Engineer: What surface of the target does this binder cover?

Analyst: A mostly helical face of a Brachybacterium sugar phosphate isomerase/epimerase, where leucines, alanines and a glycine lie among charged side chains. The structures and outcomes here are all model predictions, not measurements.

Engineer: The target sequence is: MFSNLSAGALGLSLDLPTAVDLAAKHGFGGVDPDLDHFRTLGGASAVAEFAASVRERGLEWGMTGLPVPLDAPAEEFRRALVDLPEALELLTAAGVTRVGTWLRPMHDDRDHCVNWRLHAGRLALVGELLADAGLRIGLEYIGPKTLWSTERFPFIHSLREARELISDSGADNVGLILDSYHWYTAGESTADLAGLTDADIVSVDINDARDDRERDEQQDLDRRLPFATGVIDVPGFMDSVRAAEYSGPVKVEPFMKELAERPVDEVLEQISGLLDRAIAGE

The starting 69-residue minibinder, our first baseline, is: MLEALIEYMTPEEYERFKRYEEMVAEYVTLVKAGKLTESERREIEEFLDEAFEFIYEMKLKKKEIEARR

A model of the two together, with the target as the first chain:
Amino acid sequence: MFSNLSAGALGLSLDLPTAVDLAAKHGFGGVDPDLDHFRTLGGASAVAEFAASVRERGLEWGMTGLPVPLDAPAEEFRRALVDLPEALELLTAAGVTRVGTWLRPMHDDRDHCVNWRLHAGRLALVGELLADAGLRIGLEYIGPKTLWSTERFPFIHSLREARELISDSGADNVGLILDSYHWYTAGESTADLAGLTDADIVSVDINDARDDRERDEQQDLDRRLPFATGVIDVPGFMDSVRAAEYSGPVKVEPFMKELAERPVDEVLEQISGLLDRAIAGE
Amino acid sequence: MLEALIEYMTPEEYERFKRYEEMVAEYVTLVKAGKLTESERREIEEFLDEAFEFIYEMKLKKKEIEARR
Repeated sequence: MFSNLSAGALGLSLDLPTAVDLAAKHGFGGVDPDLDHFRTLGGASAVAEFAASVRERGLEWGMTGLPVPLDAPAEEFRRALVDLPEALELLTAAGVTRVGTWLRPMHDDRDHCVNWRLHAGRLALVGELLADAGLRIGLEYIGPKTLWSTERFPFIHSLREARELISDSGADNVGLILDSYHWYTAGESTADLAGLTDADIVSVDINDARDDRERDEQQDLDRRLPFATGVIDVPGFMDSVRAAEYSGPVKVEPFMKELAERPVDEVLEQISGLLDRAIAGE
Repeated sequence: MLEALIEYMTPEEYERFKRYEEMVAEYVTLVKAGKLTESERREIEEFLDEAFEFIYEMKLKKKEIEARR
């Protein structure tokens, strides 16, 4: 597994070339690809040359957004299918292997049964298309009760439910975005992580939680840096990730507005150090 | 998981399942060709909903049979 710079997850406005330079500068093992940036490069050959320059700096690709909006209204989903072959050509040319999205844990209009069929069906089709392109899809369940209780119909908000949806899709290239915050807020333990393999995990996020809120009072968009409070057992979580022989990116998604107000080099030096500590098991 | 449902299917249900698998492969080919019409895109969505309604029914059938064992 490797430390990964995700500018978007940190709330930083960095273009891809700048993020690449900063990832190399601060000793990250990887950086997130950016499909919109690839589209500016003038075709698959130019994308492949850019990606080679990133690899020459010793960087791996993390994960980018799924280029099809899995939860969108039917018209939007259908339009995204038209653009998908071009997106897959550029991602393949770059050597990207990981895409992902979060699963909205509630809806006002789709009950659980309707929403399950919609997600499983779309994953079956999109999963097969992406498998042909050598891509894995990560799905992130969203654990906070303060989010999934806010609309008429709850949906998926636990590891077990996410794994059941993945299994129901029949797609072999669909796995988890495993996030310590969602694991904690879902009330899960290291026993729930037992038996996961590298094939089950597409990306890993590590975060901590506020120590002045109970589990069910935690807010999705108000987290802490890993190790900051010790509310989340990040060491135990990472022991389980190591036991899976996980080989992919590890990143932080803290939703801390102050990070964008600090000098970027100071922030990234701190984040790189926290990721190295977590990966090493220190 | 879908293959685990096969042992609970009647011959008619299995043939329906096989047709859905074949249709997914056909729609994958159409998407990759980049020539989807608006009508074909709507057809894909309608197919997926119908297919996964059937899969959900098979899940309930499996669960019911296992509970009675």

Is the effect of the binder mutation F52I on affinity positive, negative, or null?

Analyst: Strongly negative, by prediction. F52, on binder helix 3, lies against target R117, A120, G121 and A124, whereas the mutant cannot be placed reliably. The small target residues probably leave a hollow that a broad ring fills better than isoleucine.

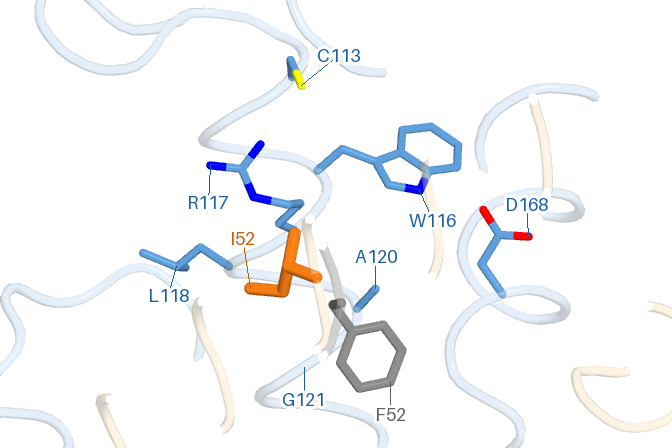
F52I laid onto the earlier pose near target R117, A120 and G121, with the old side chain gray, the new one orange and target residues blue. In every panel, a dashed line is a polar contact in that particular model; the text goes by what most predictions agree on, which may be fewer bonds.

Engineer: How would you describe the impact of R41L on binding?

Analyst: A large predicted gain, making this the baseline. On helix 3, arginine touches target R78 and V82, while leucine touches R78 and L81. Binder E45 also gains a salt bridge to target R78. Leucine plausibly suits the nonpolar patch while removing a positive charge beside R78.

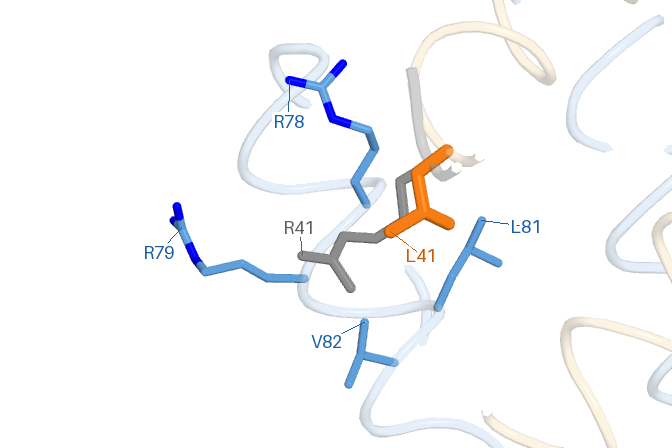
R41L beside target R78, L81 and V82.

Engineer: Could you help me understand how E45Y affects recognition of the target?

Analyst: Predicted recognition suffers badly. E45, on helix 3, forms salt bridges with target R78 and R122. Tyrosine keeps contact with target A74 and F77 and hydrogen-bonds to the A74 backbone, but that apparently cannot replace the charge pairing.

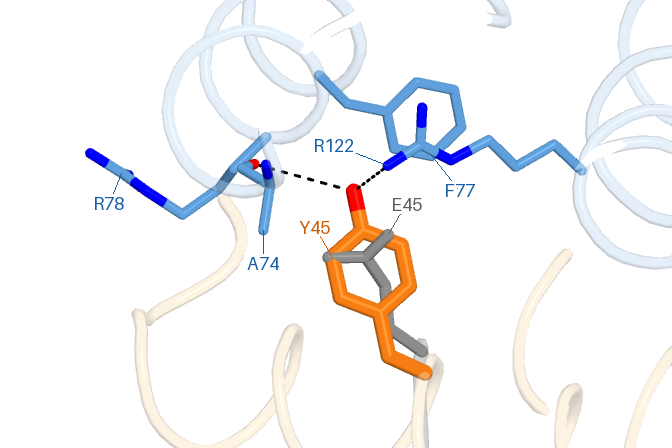
E45Y among target A74, F77, R78 and R122.

Engineer: Is L48E positive, negative, or null for affinity?

Analyst: Sharply negative in the model. L48, on helix 3, rests on target G121 and L125, and with glutamate no convincing bound arrangement emerges. Burying a charge against that nonpolar surface is probably too costly.

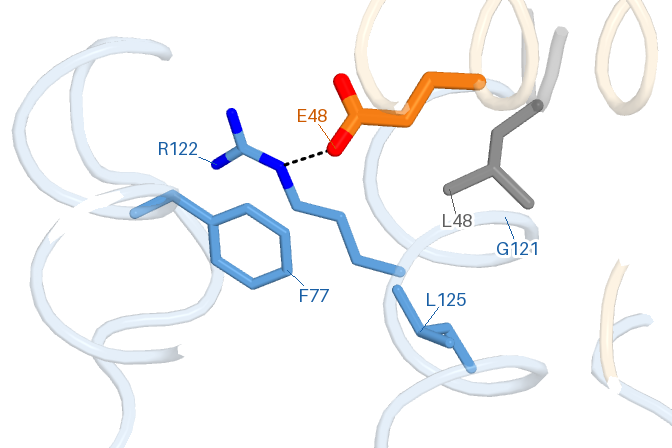
L48E near target G121, R122 and L125.

Engineer: What impact does V24Y have on binding?

Analyst: A large loss is expected. V24, on helix 2, only grazes target A124 and E128. Tyrosine contacts E128 and hydrogen-bonds to the A124 backbone, but binder L2 and V28 lose their contacts with target G170 and L129, respectively. The rigid ring may push the binder out of position.

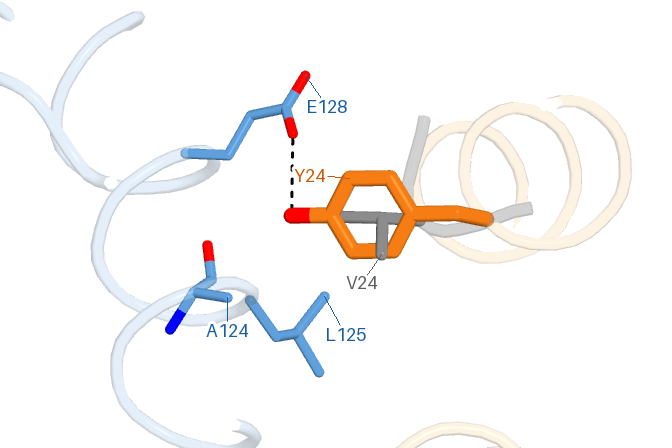
V24Y beside target A124, L125 and E128.

Engineer: What happens to recognition with E45R?

Analyst: It is predicted to suffer greatly. The glutamate that pairs with target R78 and R122 is gone, and the binder's placement becomes uncertain. Arginine would likely repel both. Together with the tyrosine mutant, this argues for a negative charge here.

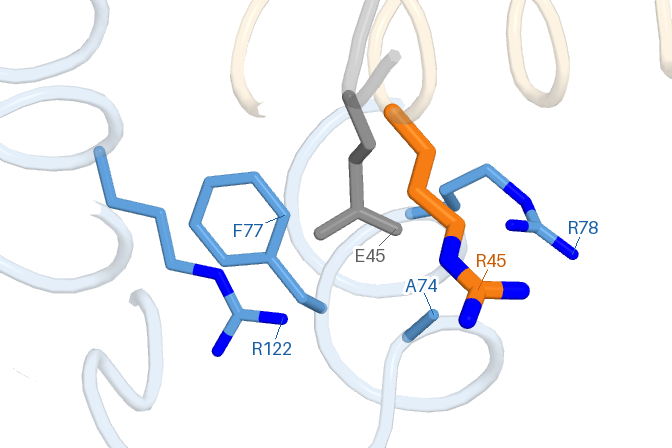
E45R among target A74, F77, R78 and R122.

Engineer: Does K32D raise affinity, lower it, or leave it alone?

Analyst: It lowers predicted affinity. K32, on helix 2, leans on target L129 and forms a salt bridge with D132. Aspartate loses both interactions and puts a negative charge near D132, presumably repelling it.

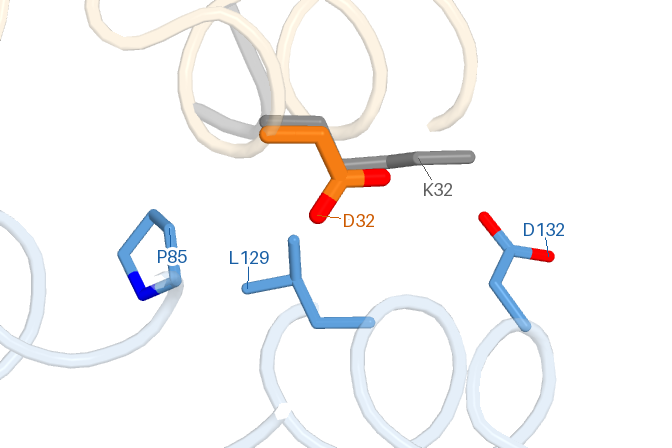
K32D near target L129 and D132.

Engineer: How would you describe the impact of K63Y?

Analyst: Negligible, the model suggests. K63, late in helix 3, only brushes target E164 in this baseline, and tyrosine finds no lasting partner, so little seems lost or gained.

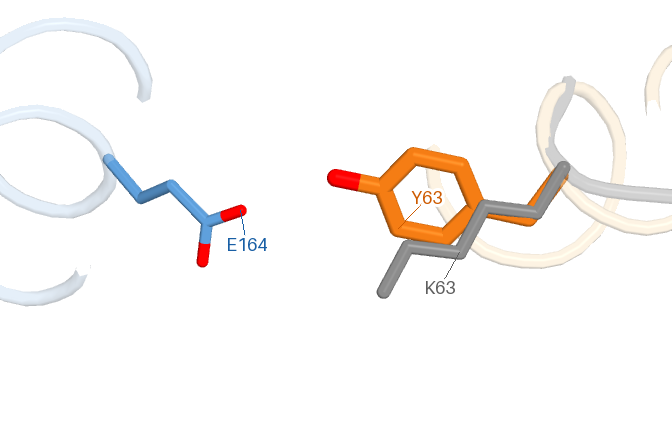
K63Y with target E164.

Engineer: How does K32I affect recognition?

Analyst: Modelled recognition looks essentially the same. Isoleucine keeps the contact with target L129 but gives up the salt bridge to D132. That bridge therefore looks dispensable, and aspartate's penalty more likely comes from repulsion or lost packing. The baseline keeps lysine.

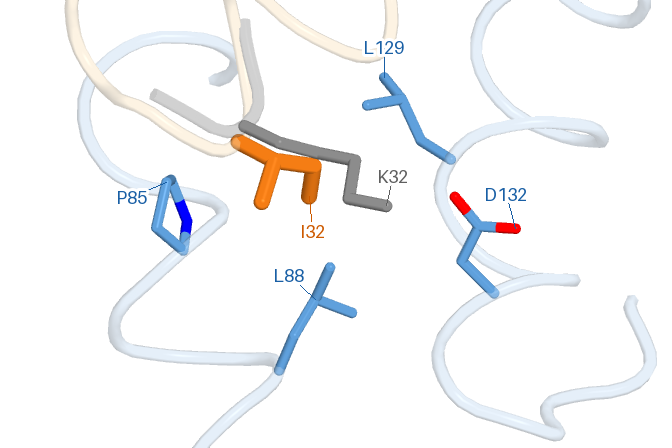
K32I near target P85, L88, L129 and D132.

Engineer: Is the effect of L48V positive, negative, or null?

Analyst: Negative, with a large drop in computed affinity. Valine still meets target G121 but no longer reaches L125. Binder E45 also loses its bridge to target R78, and binder E38 comes near the like-charged target E75. Position 48 seems to need reach as well as nonpolar character.

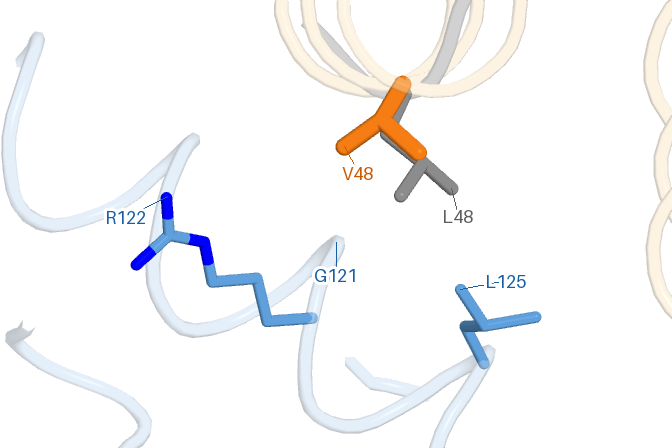
L48V beside target G121, R122 and L125.

Engineer: What is the impact of L2P on binding?

Analyst: Very positive, by prediction, and it joins R41L in the baseline. In the binder's N-terminal loop, leucine and proline both contact target D168 and G170, so the local contacts don't explain it. Elsewhere, binder L41 picks up target V82, binder I44 meets target L81, and binder K63 forms a salt bridge with target E164, although binder E45 loses its bridge to target R78. Proline's restricted backbone may help settle the binder.

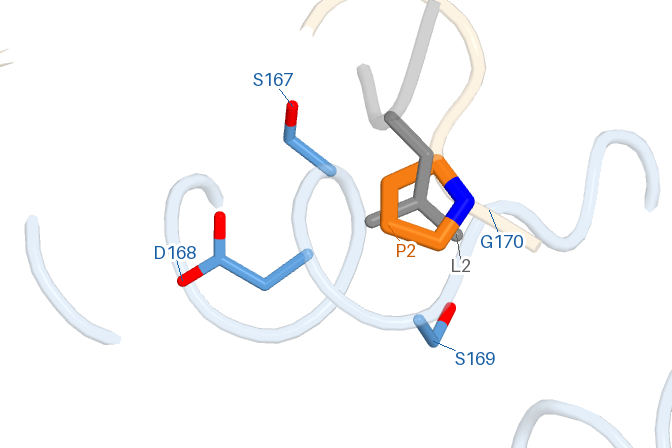
L2P near target D168, S169 and G170.

Engineer: Can you help me understand what E53K does to recognition?

Analyst: Little change is expected, and glutamate stays. Either side chain, on helix 3, lies against target R117. Lysine brings like charges together and binder I44 loses target L81, but binder R42 and E45 gain interactions with target R78, which may compensate.

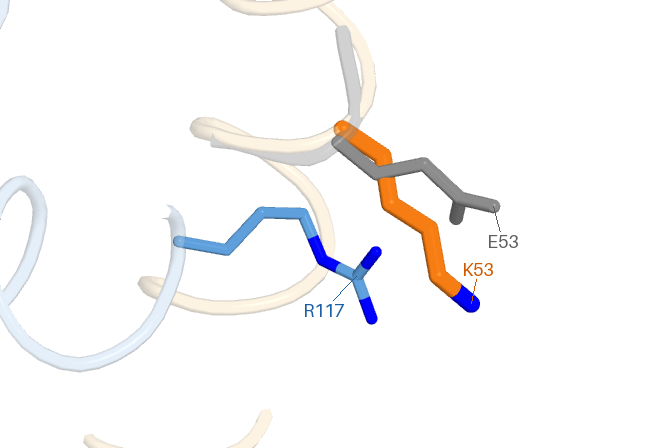
E53K beside target R117.

Engineer: Is Y56L positive, negative, or null for affinity?

Analyst: About null in the prediction, so tyrosine stays. Y56, on helix 3, touches target C113 and W116, while leucine touches W116 and R117. Binder M1 gains a backbone hydrogen bond with target S169, and binder I44 loses target L81. The aromatic ring appears optional here.

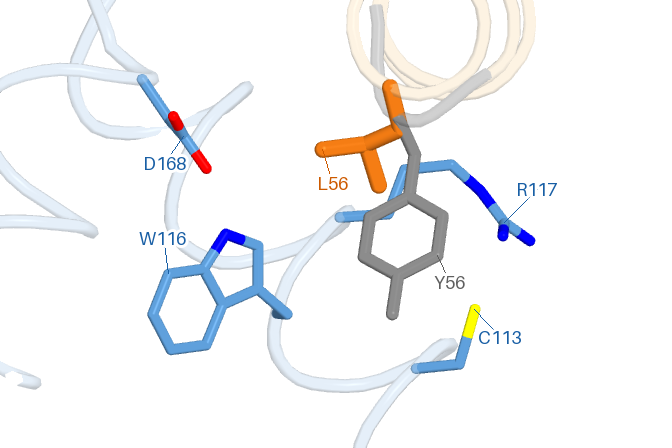
Y56L near target C113, W116 and R117.

Engineer: How would you describe the effect of M1Q on binding?

Analyst: Negative, according to the model. The terminal methionine skims target S169 and G170, whereas glutamine hydrogen-bonds through its backbone to S167. Binder F52 gains target S169, but binder L41, I44 and K59 lose packing against target V82, L81 and E164, respectively. Those losses may outweigh the new bonds.

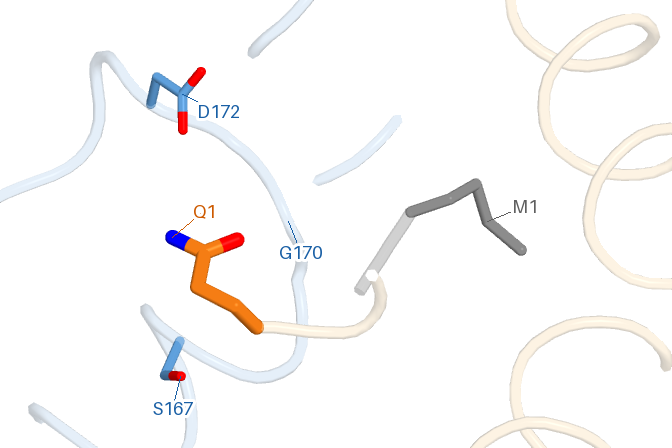
M1Q near target S167 and G170, with the old binder laid onto the new pose.

Engineer: How does recognition respond to V24M?

Analyst: Predicted recognition improves, and this mutant becomes the baseline. Valine scarcely reaches target A124 and L125, while methionine settles against both. Binder L41 gains contact with target L81, and binder E45 regains its bridge to target R78. In exchange, binder I44 loses target L81, and binder D49 and F52 lose their interactions with target R117. A flexible nonpolar chain seems to fit where tyrosine's ring does not.

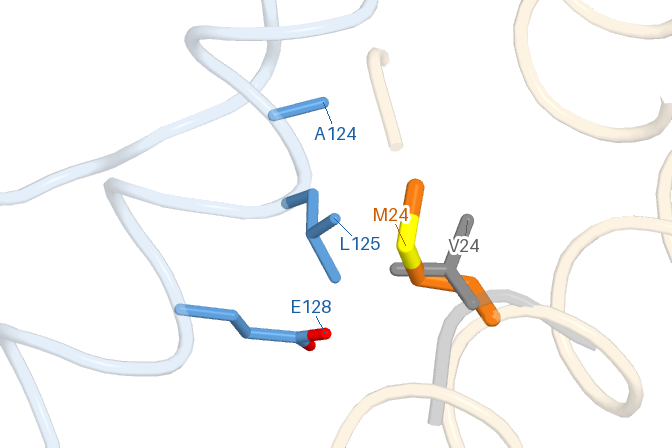
V24M beside target A124, L125 and E128.

Engineer: Which design is best overall?

Analyst: L2P/V24M/R41L, which has a confidently modelled interface and is predicted to bind far better than the start. Its sequence is: MPEALIEYMTPEEYERFKRYEEMMAEYVTLVKAGKLTESELREIEEFLDEAFEFIYEMKLKKKEIEARR

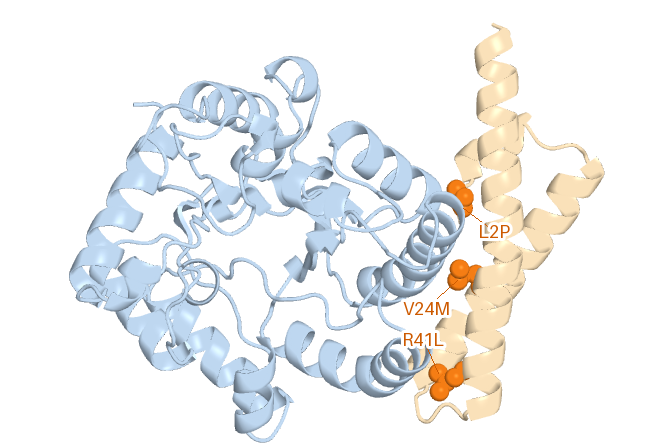
The final complex, with the target pale blue, the binder pale orange and the L2P/V24M/R41L side chains as orange spheres.

Engineer: So what does this target want from a binder?

Analyst: The predictions favor a fitted nonpolar centre, with binder F52, L48 and M24 covering target A120, G121, A124 and L125. Beside it, they favor leucine at binder position 41 against target L81 and V82, and glutamate at binder position 45 pairing with target R78 and R122. In the binder's loop, they prefer proline at 2, and methionine over glutamine at 1.

Binder positions 32, 53, 56 and 63 each tolerate a substitution, though aspartate at 32, facing target D132, is disfavored. The predictions also argue against isoleucine at binder position 52, a shorter or acidic side chain at 48, tyrosine at 24, arginine at 41, and giving up the negative charge at 45.